Side-chain changes in an antibody Fv directed at a carrot H15 domain-containing protein

The starting design was an antibody Fv modelled against an H15 domain-containing protein from Daucus carota subsp. sativus, with both chains in contact with the target. All structures and outcomes described here were computed, and none was measured experimentally.

Target sequence: MVLMMNAQPSNYKEPSRPSYEEMICQAISSLNNKNGSSSTAIAKFIQKHYGRLPNNSRKKLLGRLKKLVASNKLVRVKNSFKLPP

Starting design: VH: QVQLQQSGPRLVRPSQTLSLTCAISGDSISSNDDAFSWIRQSPSRGLEWLGRTFPLSPEDNEYAVSVKSRITVNPDTSRNQFTLQLNSVTPEDTALYYCARTVYAGGGGALDYWGQGTLVTVSS VL: QSALTQPASVSGSPGQSITISCTGTSSDIGRYNFVTWYQQHPDKAPKVLLYYVSRRPSGVSSRFSGSKSGNTASLTISGLQAEDQADYHCSSAASDASWVFGGGTKLTVL

This is the structural model for those sequences.
């Protein structure tokens, strides 16, 4: 029998990492920069609040930002990104 | 199942260093990019986060402003443990001390597994 | 003094719903959706109830729900049961700290 001192219920499953879209949108919203948020600012926010991501995470983030702009889920202004109105 | 087990003295004199150890079982302290934190609880201040270590990147360790000048949190991956050292304690440091795992994956960092708690009294 | 304001106590009868508020500032609850609620029974460590304002870990009853508006987050417990009698703590990410906590709320089930 496992000692259950201060343990979570036996069917506990730790929170799963959300999609890049969700993390990116939360970053832009929380940074709340009138001129949008740079990819570097978004990456730093994600690392701070969602933890370290797997290898190549910066390259993957940039790819997701490009896909989100192409699908009109983000607006690119110069080197920054904003949520659509 | 992950469990956190605390050890350390329950009485510390003013000006001395409070040292506590938290041992993890059921998982490796370095298997993920999770963090491990120390929290204390007192009637006057409620729950108070003190600091955390990122065992895979300790250069990213963070400490609460209120104790930053006096605190060190260190991982010991060979023993699957992490420690708290709080220097120059005063009676204001009397509290129930907890260690906990910080899970970031869901966003914002949740303290999902806690140790049993250690009531530390600082008095002369 | 805690950074987030919670009522010191609330009470309700079995089967009723109650809401516990957690009020911060534009530097914490107003800025981030990283609100976590913890339940703490006497002589035990806190346990995660909700994270990311409203998300439940596996194993937490759907009677617990969360929301936020502006600088205030809320925990709602529906269908109160005797075992819900506990202390409830909120926390939030903050721009000048990793986390800030509320002072806690004692829930009494009558």
């Amino acid at each position: 029998m496992v000692l259950m001192m201060n343990a979570q219920p036996s069917n506990y499953k730790e929170p799963s990492r959300p999609s890049y879209e969700e993390m990116i949108c939360q970053a832009i919203s929380s940074l709340n920069n009138k001129n949008g948020s740079s990819s570097t600012a978004i990456a730093k926010f994600i690392q701070k609040h969602y933890g370290r991501l797997p290898n190549n995470s910066r390259k993957k983030l940039l790819g997701r930002l490009k896909k989100l702009v192409a699908s009109n889920k983000l607006v690119r202004v110069k080197n920054s990104f904003k949520l659509p109105p | 199942q992950v469990q956190l087990q605390q050890s350390g003295p329950r009485l510390v004199r003013p000006s001395q260093t409070l040292s506590l150890t938290c041992a993890i079982s059921g998982d490796s302290i370095s298997s993920n990019d999770d963090a491990f934190s120390w929290i204390r609880q007192s009637p006057s201040r409620g729950l108070e986060w003190l600091g955390r270590t990122f065992p895979l990147s300790p250069e990213d360790n963070e400490y609460a402003v209120s104790v930053k000048s006096r605190i060190t949190v260190n991982p010991d991956t060979s023993r699957n443990q992490f420690t708290l050292q709080l220097n120059s304690v005063t009676p204001e440091d009397t509290a129930l001390y907890y260690c906990a795992r910080t899970v970031y994956a869901g966003g914002g960092g949740a303290l999902d597994y806690w140790g049993q708690g250690t009531l530390v009294t600082v008095s002369s | 003094q805690s950074a987030l304001t919670q009522p010191a106590s609330v009470s309700g009868s079995p089967g009723q719903s109650i809401t516990i508020s957690c009020t911060g500032t534009s530097s914490d609850i107003g800025r981030y959706n990283f609100v976590t609620w913890y339940q703490q029974h006497p002589d035990k460590a806190p346990k995660v109830l909700l994270y990311y304002v409203s998300r439940r870990p596996s194993g937490v009853s759907s009677r617990f729900s969360g929301s936020k508006s502006g600088n205030t987050a809320s925990l709602t417990i529906s269908g109160l049961q005797a075992e819900d009698q506990a202390d409830y703590h909120c926390s939030s990410a903050a721009s000048d700290a990793s986390w800030v906590f509320g002072g806690g709320t004692k829930l009494t089930v009558l």

Binder residues carry the prefix H: (heavy) or L: (light), and target residues carry none. Numbering is sequential along each chain and follows no antibody scheme.

CDR-H3 lay along the target loop from Gln8 to Arg17 and reached His49 and Tyr50, while CDR-H1 and CDR-H2 met Arg52. CDR-L1 covered a helical surface formed by Gln26, Ser30, Phe45, His49 and Tyr50, and CDR-L2 touched both the helices and the loop.

1. Grafting H:R101F/L:Y52M onto the starting design was predicted to loosen its grip severely. H:Arg101 had formed a salt bridge with Glu14, and L:Tyr52 had packed against and hydrogen-bonded to Gln26. The variant could not be placed reliably on the target. Both replacements removed polar groups, but their effects could not be separated, and the start remained the working design.

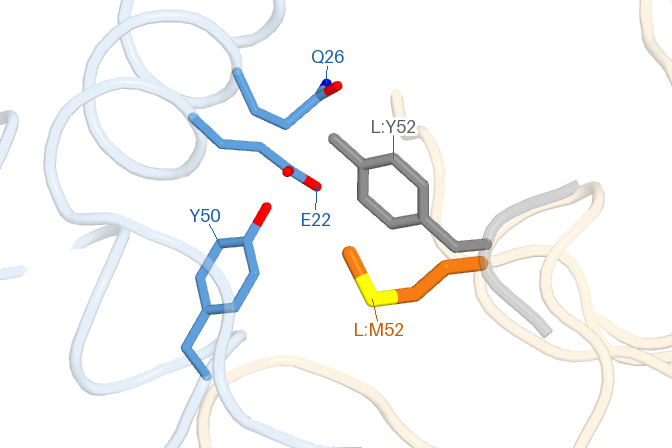
L:Y52M laid onto the earlier pose near Glu22, Gln26 and Tyr50, with the old side chain gray, the new one orange and target residues blue. Each close-up shows one of several predicted models, with close polar atoms joined by dashes; only those that persist from model to model count as bonds in the text.

2. Applied to the working design, L:Y51R strongly disfavored predicted binding and was dropped. The framework residue L:Tyr51 had rested against Pro15, and with arginine no dependable pose emerged. Aromatic rings stack well on proline, and a flexible, charged side chain was probably a poor substitute.

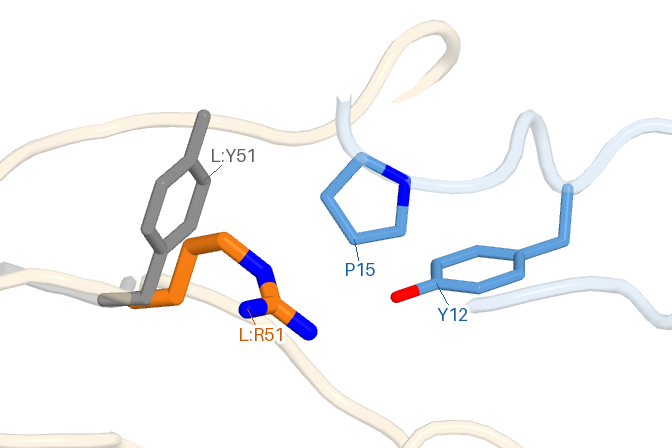
L:Y51R beside Tyr12 and Pro15.

3. The binder carrying H:V103H was predicted to outperform the working design. In CDR-H3, valine had touched only Pro15. Histidine kept that contact, packed against Glu14 and hydrogen-bonded to the Pro15 backbone, suggesting that a polar ring suited this loop. Although the salt bridge from H:Asp60 to Arg52 was lost, the change was carried forward.

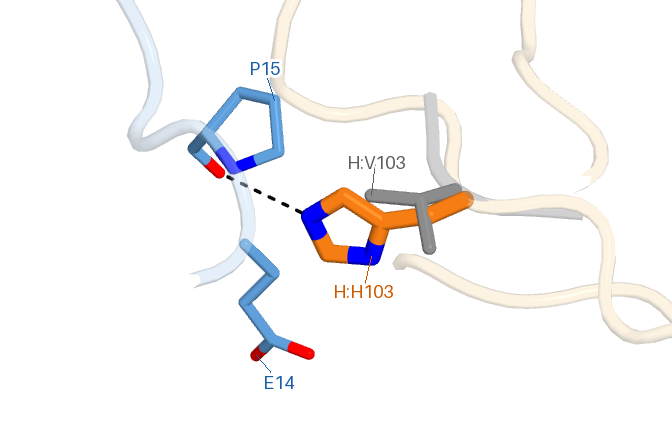
H:V103H beside Glu14 and Pro15.

4. Introducing L:F34D greatly weakened the modelled grip, and the change was rejected. In CDR-L1, L:Phe34 had nestled among Gln26, Phe45, His49 and Tyr50, whereas the variant had no convincing placement. Aspartate presumably gave up this packing and brought a charge to a largely aromatic patch.

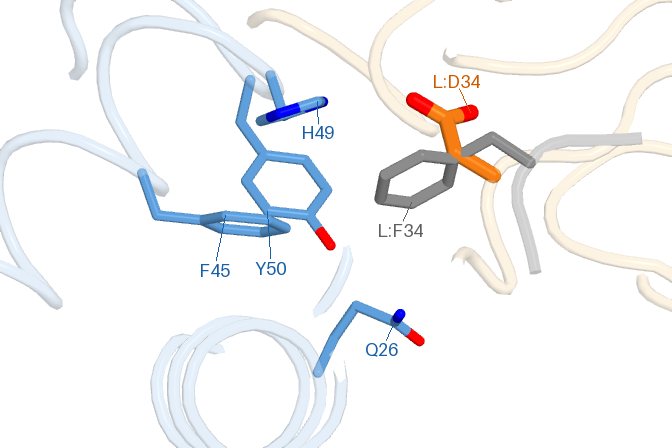
L:F34D among Gln26, Phe45, His49 and Tyr50.

5. In the working design, L:R31G/L:Y32F was computed to disfavor binding strongly and was not kept. Glycine retained the main-chain hydrogen bond to Ser30 but lost the arginine's packing and its side-chain bond to the Ser30 backbone. L:Phe32 still touched Ser30 but exchanged Phe45 for His49. Among other shifts, H:Asp112 let go of Tyr12. Either change could have been responsible.

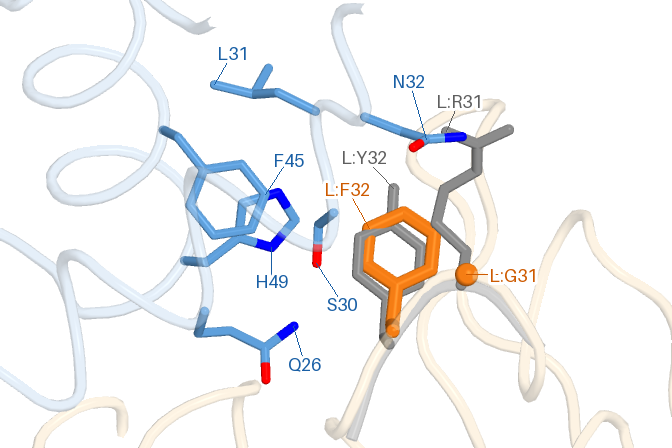
L:R31G/L:Y32F near Ser30, Phe45 and His49.

6. The variant with H:A105L fell far short of the working design in predicted binding and was discarded. The CDR-H3 alanine had sat against Arg17, and with leucine the complex could not be modelled with confidence. There may have been room for little more than a methyl group.

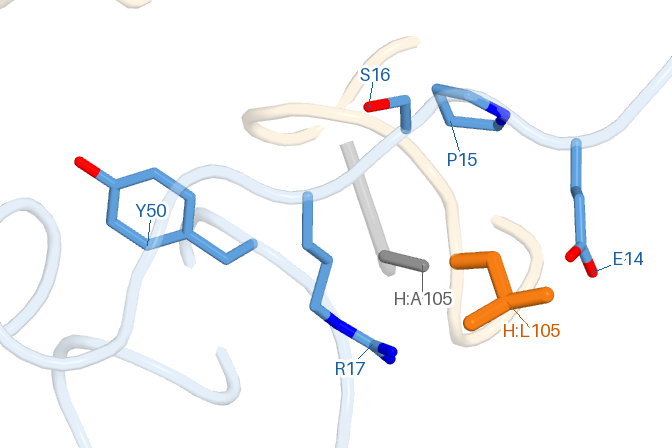
H:A105L near Pro15, Ser16, Arg17 and Tyr50.

7. Adding H:G107M/L:Y32S was predicted to loosen the grip sharply, and neither change was retained. H:Gly107 in CDR-H3 had only grazed His49 and Tyr50, while L:Tyr32 had leaned on Ser30 and Phe45. No reliable pose remained. Crowding by methionine, loss of the aromatic ring, or both could have accounted for this.

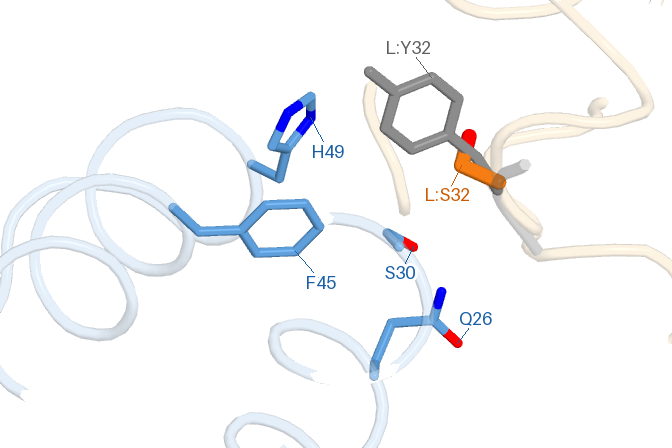
L:Y32S laid onto the earlier pose near Gln26, Ser30, Phe45 and His49.

8. Applied to the working design, L:R55P heavily disfavored modelled binding and was set aside. L:Arg55 in CDR-L2 had formed a salt bridge with Glu22, and the variant's position on the target was uncertain. Proline could not supply the charge and may also have distorted the loop.

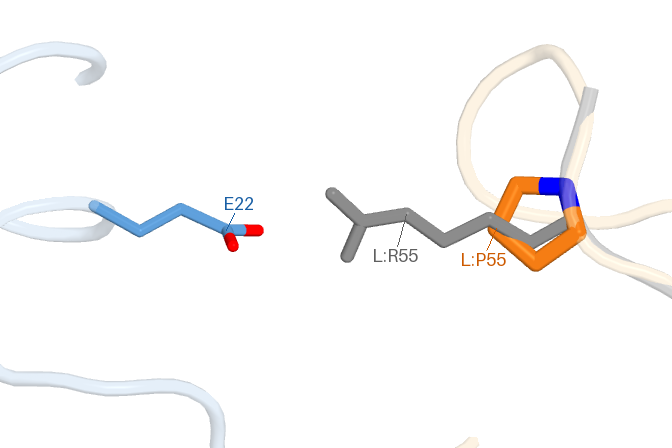
L:R55P laid onto the earlier pose beside Glu22.

9. The binder carrying L:R31T was predicted to underperform the working design by a wide margin and was dropped. Threonine preserved the packing and main-chain hydrogen bond with Ser30, but not the side-chain bond to its backbone. That bond, made with arginine's long reach, therefore appeared important, since the return of the H:Asp60 salt bridge to Arg52 did not compensate.

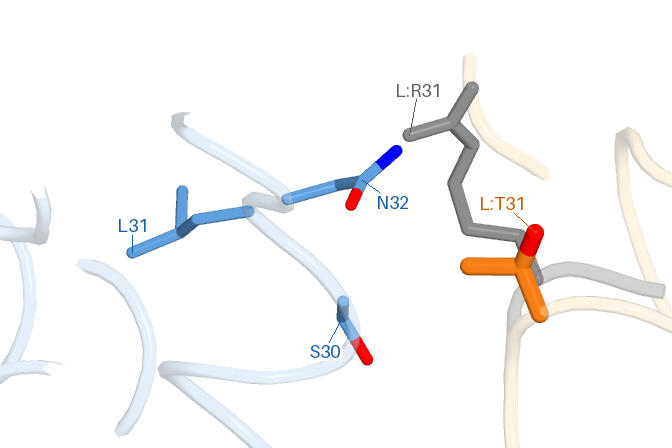
L:R31T beside Ser30, Leu31 and Asn32.

10. Grafting H:D33W onto the working design improved its predicted grip. The CDR-H1 aspartate, by then paired with Arg17, gave way to a tryptophan lying against Arg52, plausibly because an indole ring offers arginine a broad, electron-rich face. H:Asp60 regained its salt bridge with Arg52, and a backbone hydrogen bond to Gln8 passed from H:Asp112 to L:Val48. The change joined H:V103H in the working design.

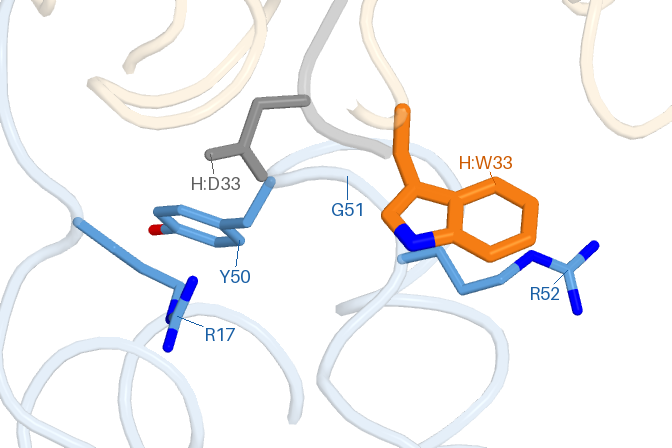
H:D33W near Arg17, Tyr50, Gly51 and Arg52.

11. In this working design, L:R55Y was computed to disfavor binding strongly and was rejected. The arginine had paired with Glu22, and tyrosine yielded no trustworthy pose. Because tyrosine lacks proline's backbone constraint yet also fared badly, the lost positive charge was the likeliest common cause.

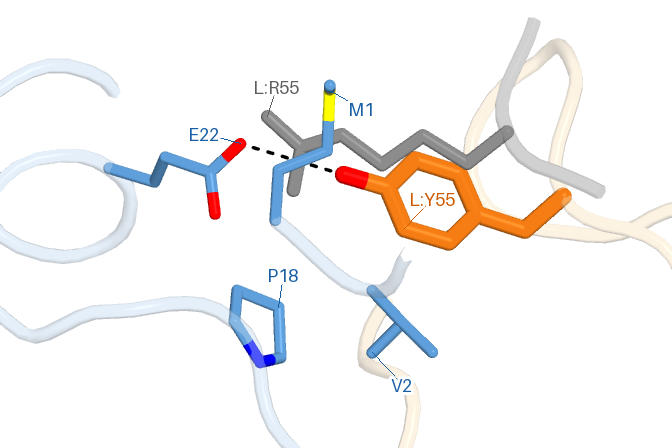
L:R55Y near Met1, Val2, Pro18 and Glu22.

12. With L:Y32S alone, the binder lagged far behind the working design in predicted binding, so tyrosine stayed. Its ring had covered Ser30 and Phe45, whereas serine merely brushed Gln26 and Ser30, and neighboring L:Asn33 stopped packing against Gln26. New contacts elsewhere, including a salt bridge from H:Glu62 to Lys48, apparently could not replace this coverage.

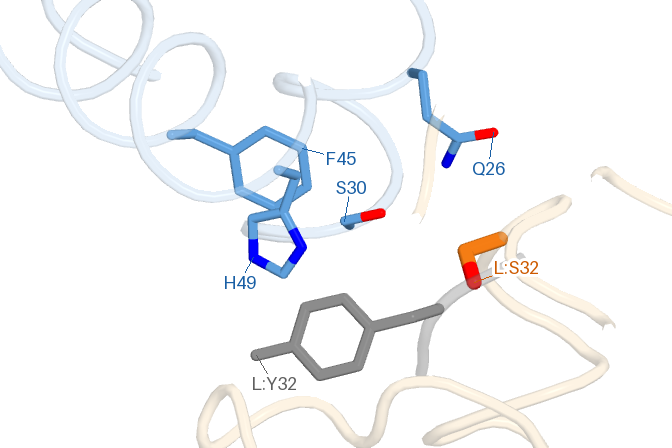
L:Y32S near Gln26, Ser30, Phe45 and His49.

13. Introducing H:H103R/L:Y32S greatly loosened the modelled grip, and the pair was discarded. It removed both the histidine that met Glu14 and Pro15 and the tyrosine that met Ser30 and Phe45, leaving no credible placement. L:Y32S alone had been very damaging but had retained a pose, which hinted that arginine did further harm.

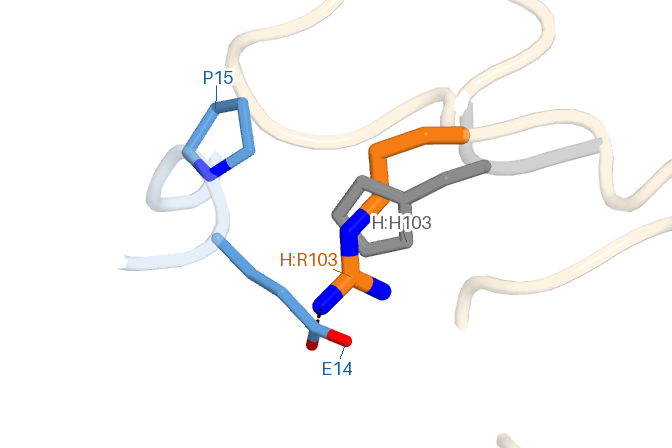
H:H103R beside Glu14 and Pro15.

14. Applied to the working design, H:D60N/H:A110I favored predicted binding. In CDR-H3, H:Ala110 had made no lasting contact, whereas isoleucine reached Pro15. In CDR-H2, asparagine gave up the salt bridge to Arg52, and elsewhere L:Tyr52 ceased packing against Tyr50. The added nonpolar contact with proline was a plausible source of the gain, but neither change was tested alone. Both were carried forward.

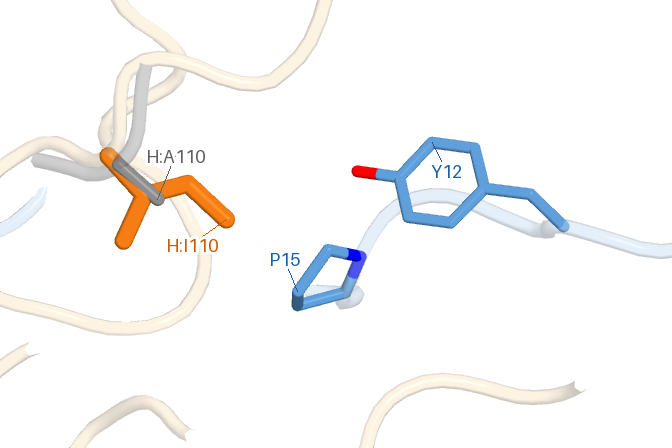
H:A110I beside Tyr12 and Pro15.

15. The variant carrying L:R31K/L:F34R was predicted to bind far less well than the working design and was not kept. Lysine scarcely reached Ser30, suggesting that charge alone could not replace arginine's hydrogen bonding. L:Arg34 touched and hydrogen-bonded to His49 but lost the phenylalanine's contacts with Gln26, Phe45 and Tyr50. The heavy chain gained contacts elsewhere while CDR-H3 lost some with Pro15, Arg17 and His49. The damage could not be assigned to either change alone.

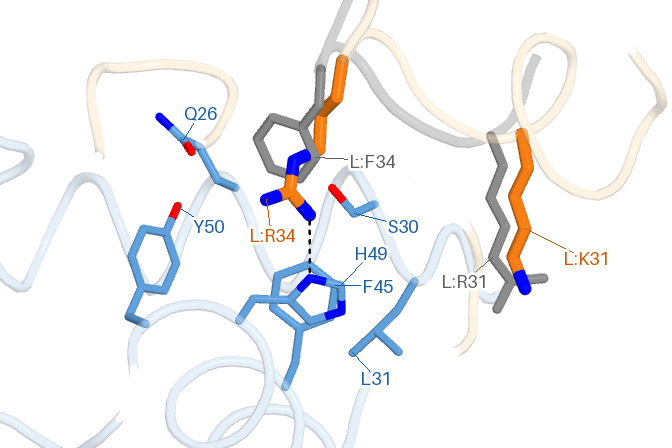
L:R31K/L:F34R near Gln26, Ser30, Phe45, His49 and Tyr50.

16. Grafting L:P57K onto the working design weakened its predicted grip, and proline was retained. This CDR-L2 residue had lain against Tyr12, whereas lysine found no stable partner. H:Asp112 and H:Tyr113 also lost Tyr12, although L:Ser58 gained contact with it. The rigid proline may have helped to seat this target ring between the two chains.

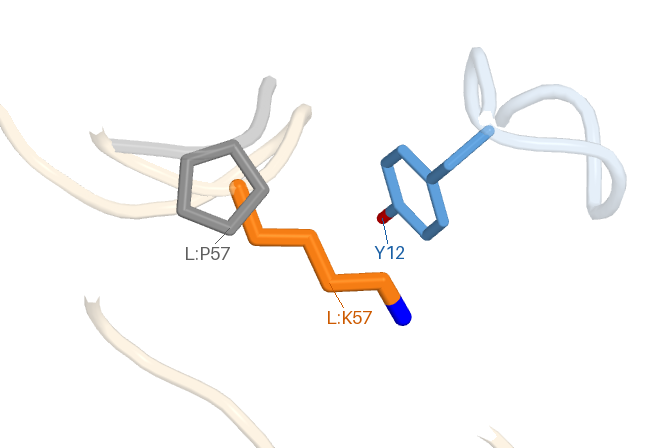
L:P57K beside Tyr12.

17. Applied to the working design, L:R31K/L:Y51R strongly disfavored computed binding and was rejected. L:Arg31 had held Ser30 and L:Tyr51 had rested on Pro15, but the variant had no well-defined pose. The result matched that of L:Y51R alone, so it revealed little about the lysine.

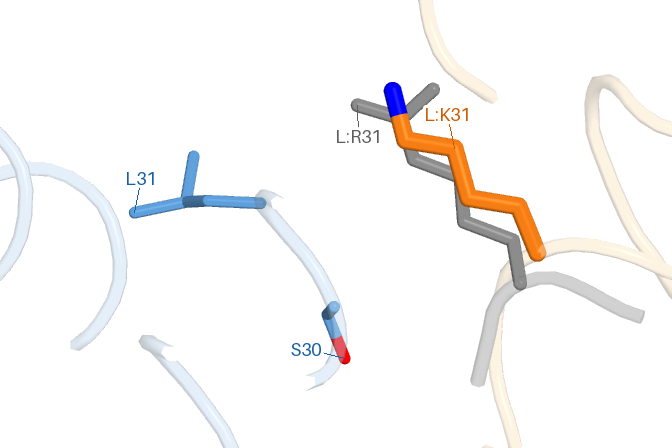
L:R31K beside Ser30 and Leu31.

The best design overall came from round 14 and carried H:D33W/H:D60N/H:V103H/H:A110I, with the light chain unchanged. It was predicted to bind far better than the start, and its interface was modelled with confidence.

Final design: VH: QVQLQQSGPRLVRPSQTLSLTCAISGDSISSNWDAFSWIRQSPSRGLEWLGRTFPLSPENNEYAVSVKSRITVNPDTSRNQFTLQLNSVTPEDTALYYCARTHYAGGGGILDYWGQGTLVTVSS VL: QSALTQPASVSGSPGQSITISCTGTSSDIGRYNFVTWYQQHPDKAPKVLLYYVSRRPSGVSSRFSGSKSGNTASLTISGLQAEDQADYHCSSAASDASWVFGGGTKLTVL

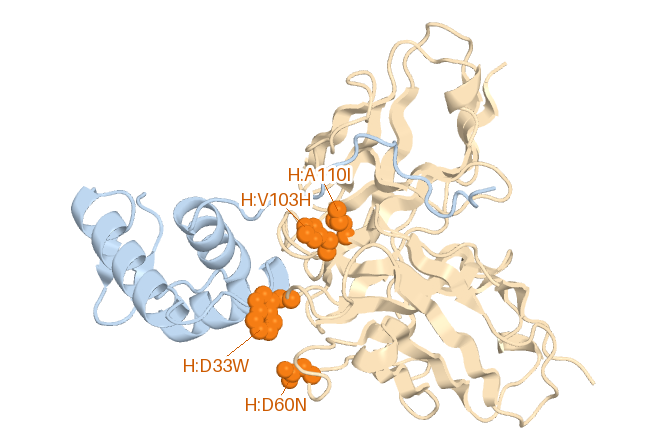
The final complex, with the target pale blue, the binder pale orange and the side chains that differ from the start as orange spheres.

On the target's helices, the predictions favored aromatic rings at L:32 and L:34 against the patch around Phe45, an arginine at L:31 to reach the Ser30 backbone, and an arginine at L:55 to pair with Glu22. Along the loop, they favored proline at L:57 against Tyr12, a small residue at H:105, and close packing around Pro15 by L:Tyr51, the hydrogen-bonding H:His103 and possibly H:Ile110. Beside Arg52, tryptophan was preferred to aspartate at H:33, while the salt bridge from H:60 appeared dispensable. The polar contacts of H:Arg101 with Glu14 and L:Tyr52 with Gln26 also seemed worth keeping, although they were tested only together.

The changes to avoid, on these predictions, were replacing interface aromatics with small or charged residues, removing the light-chain arginines that met Ser30 and Glu22, and adding bulk at H:105.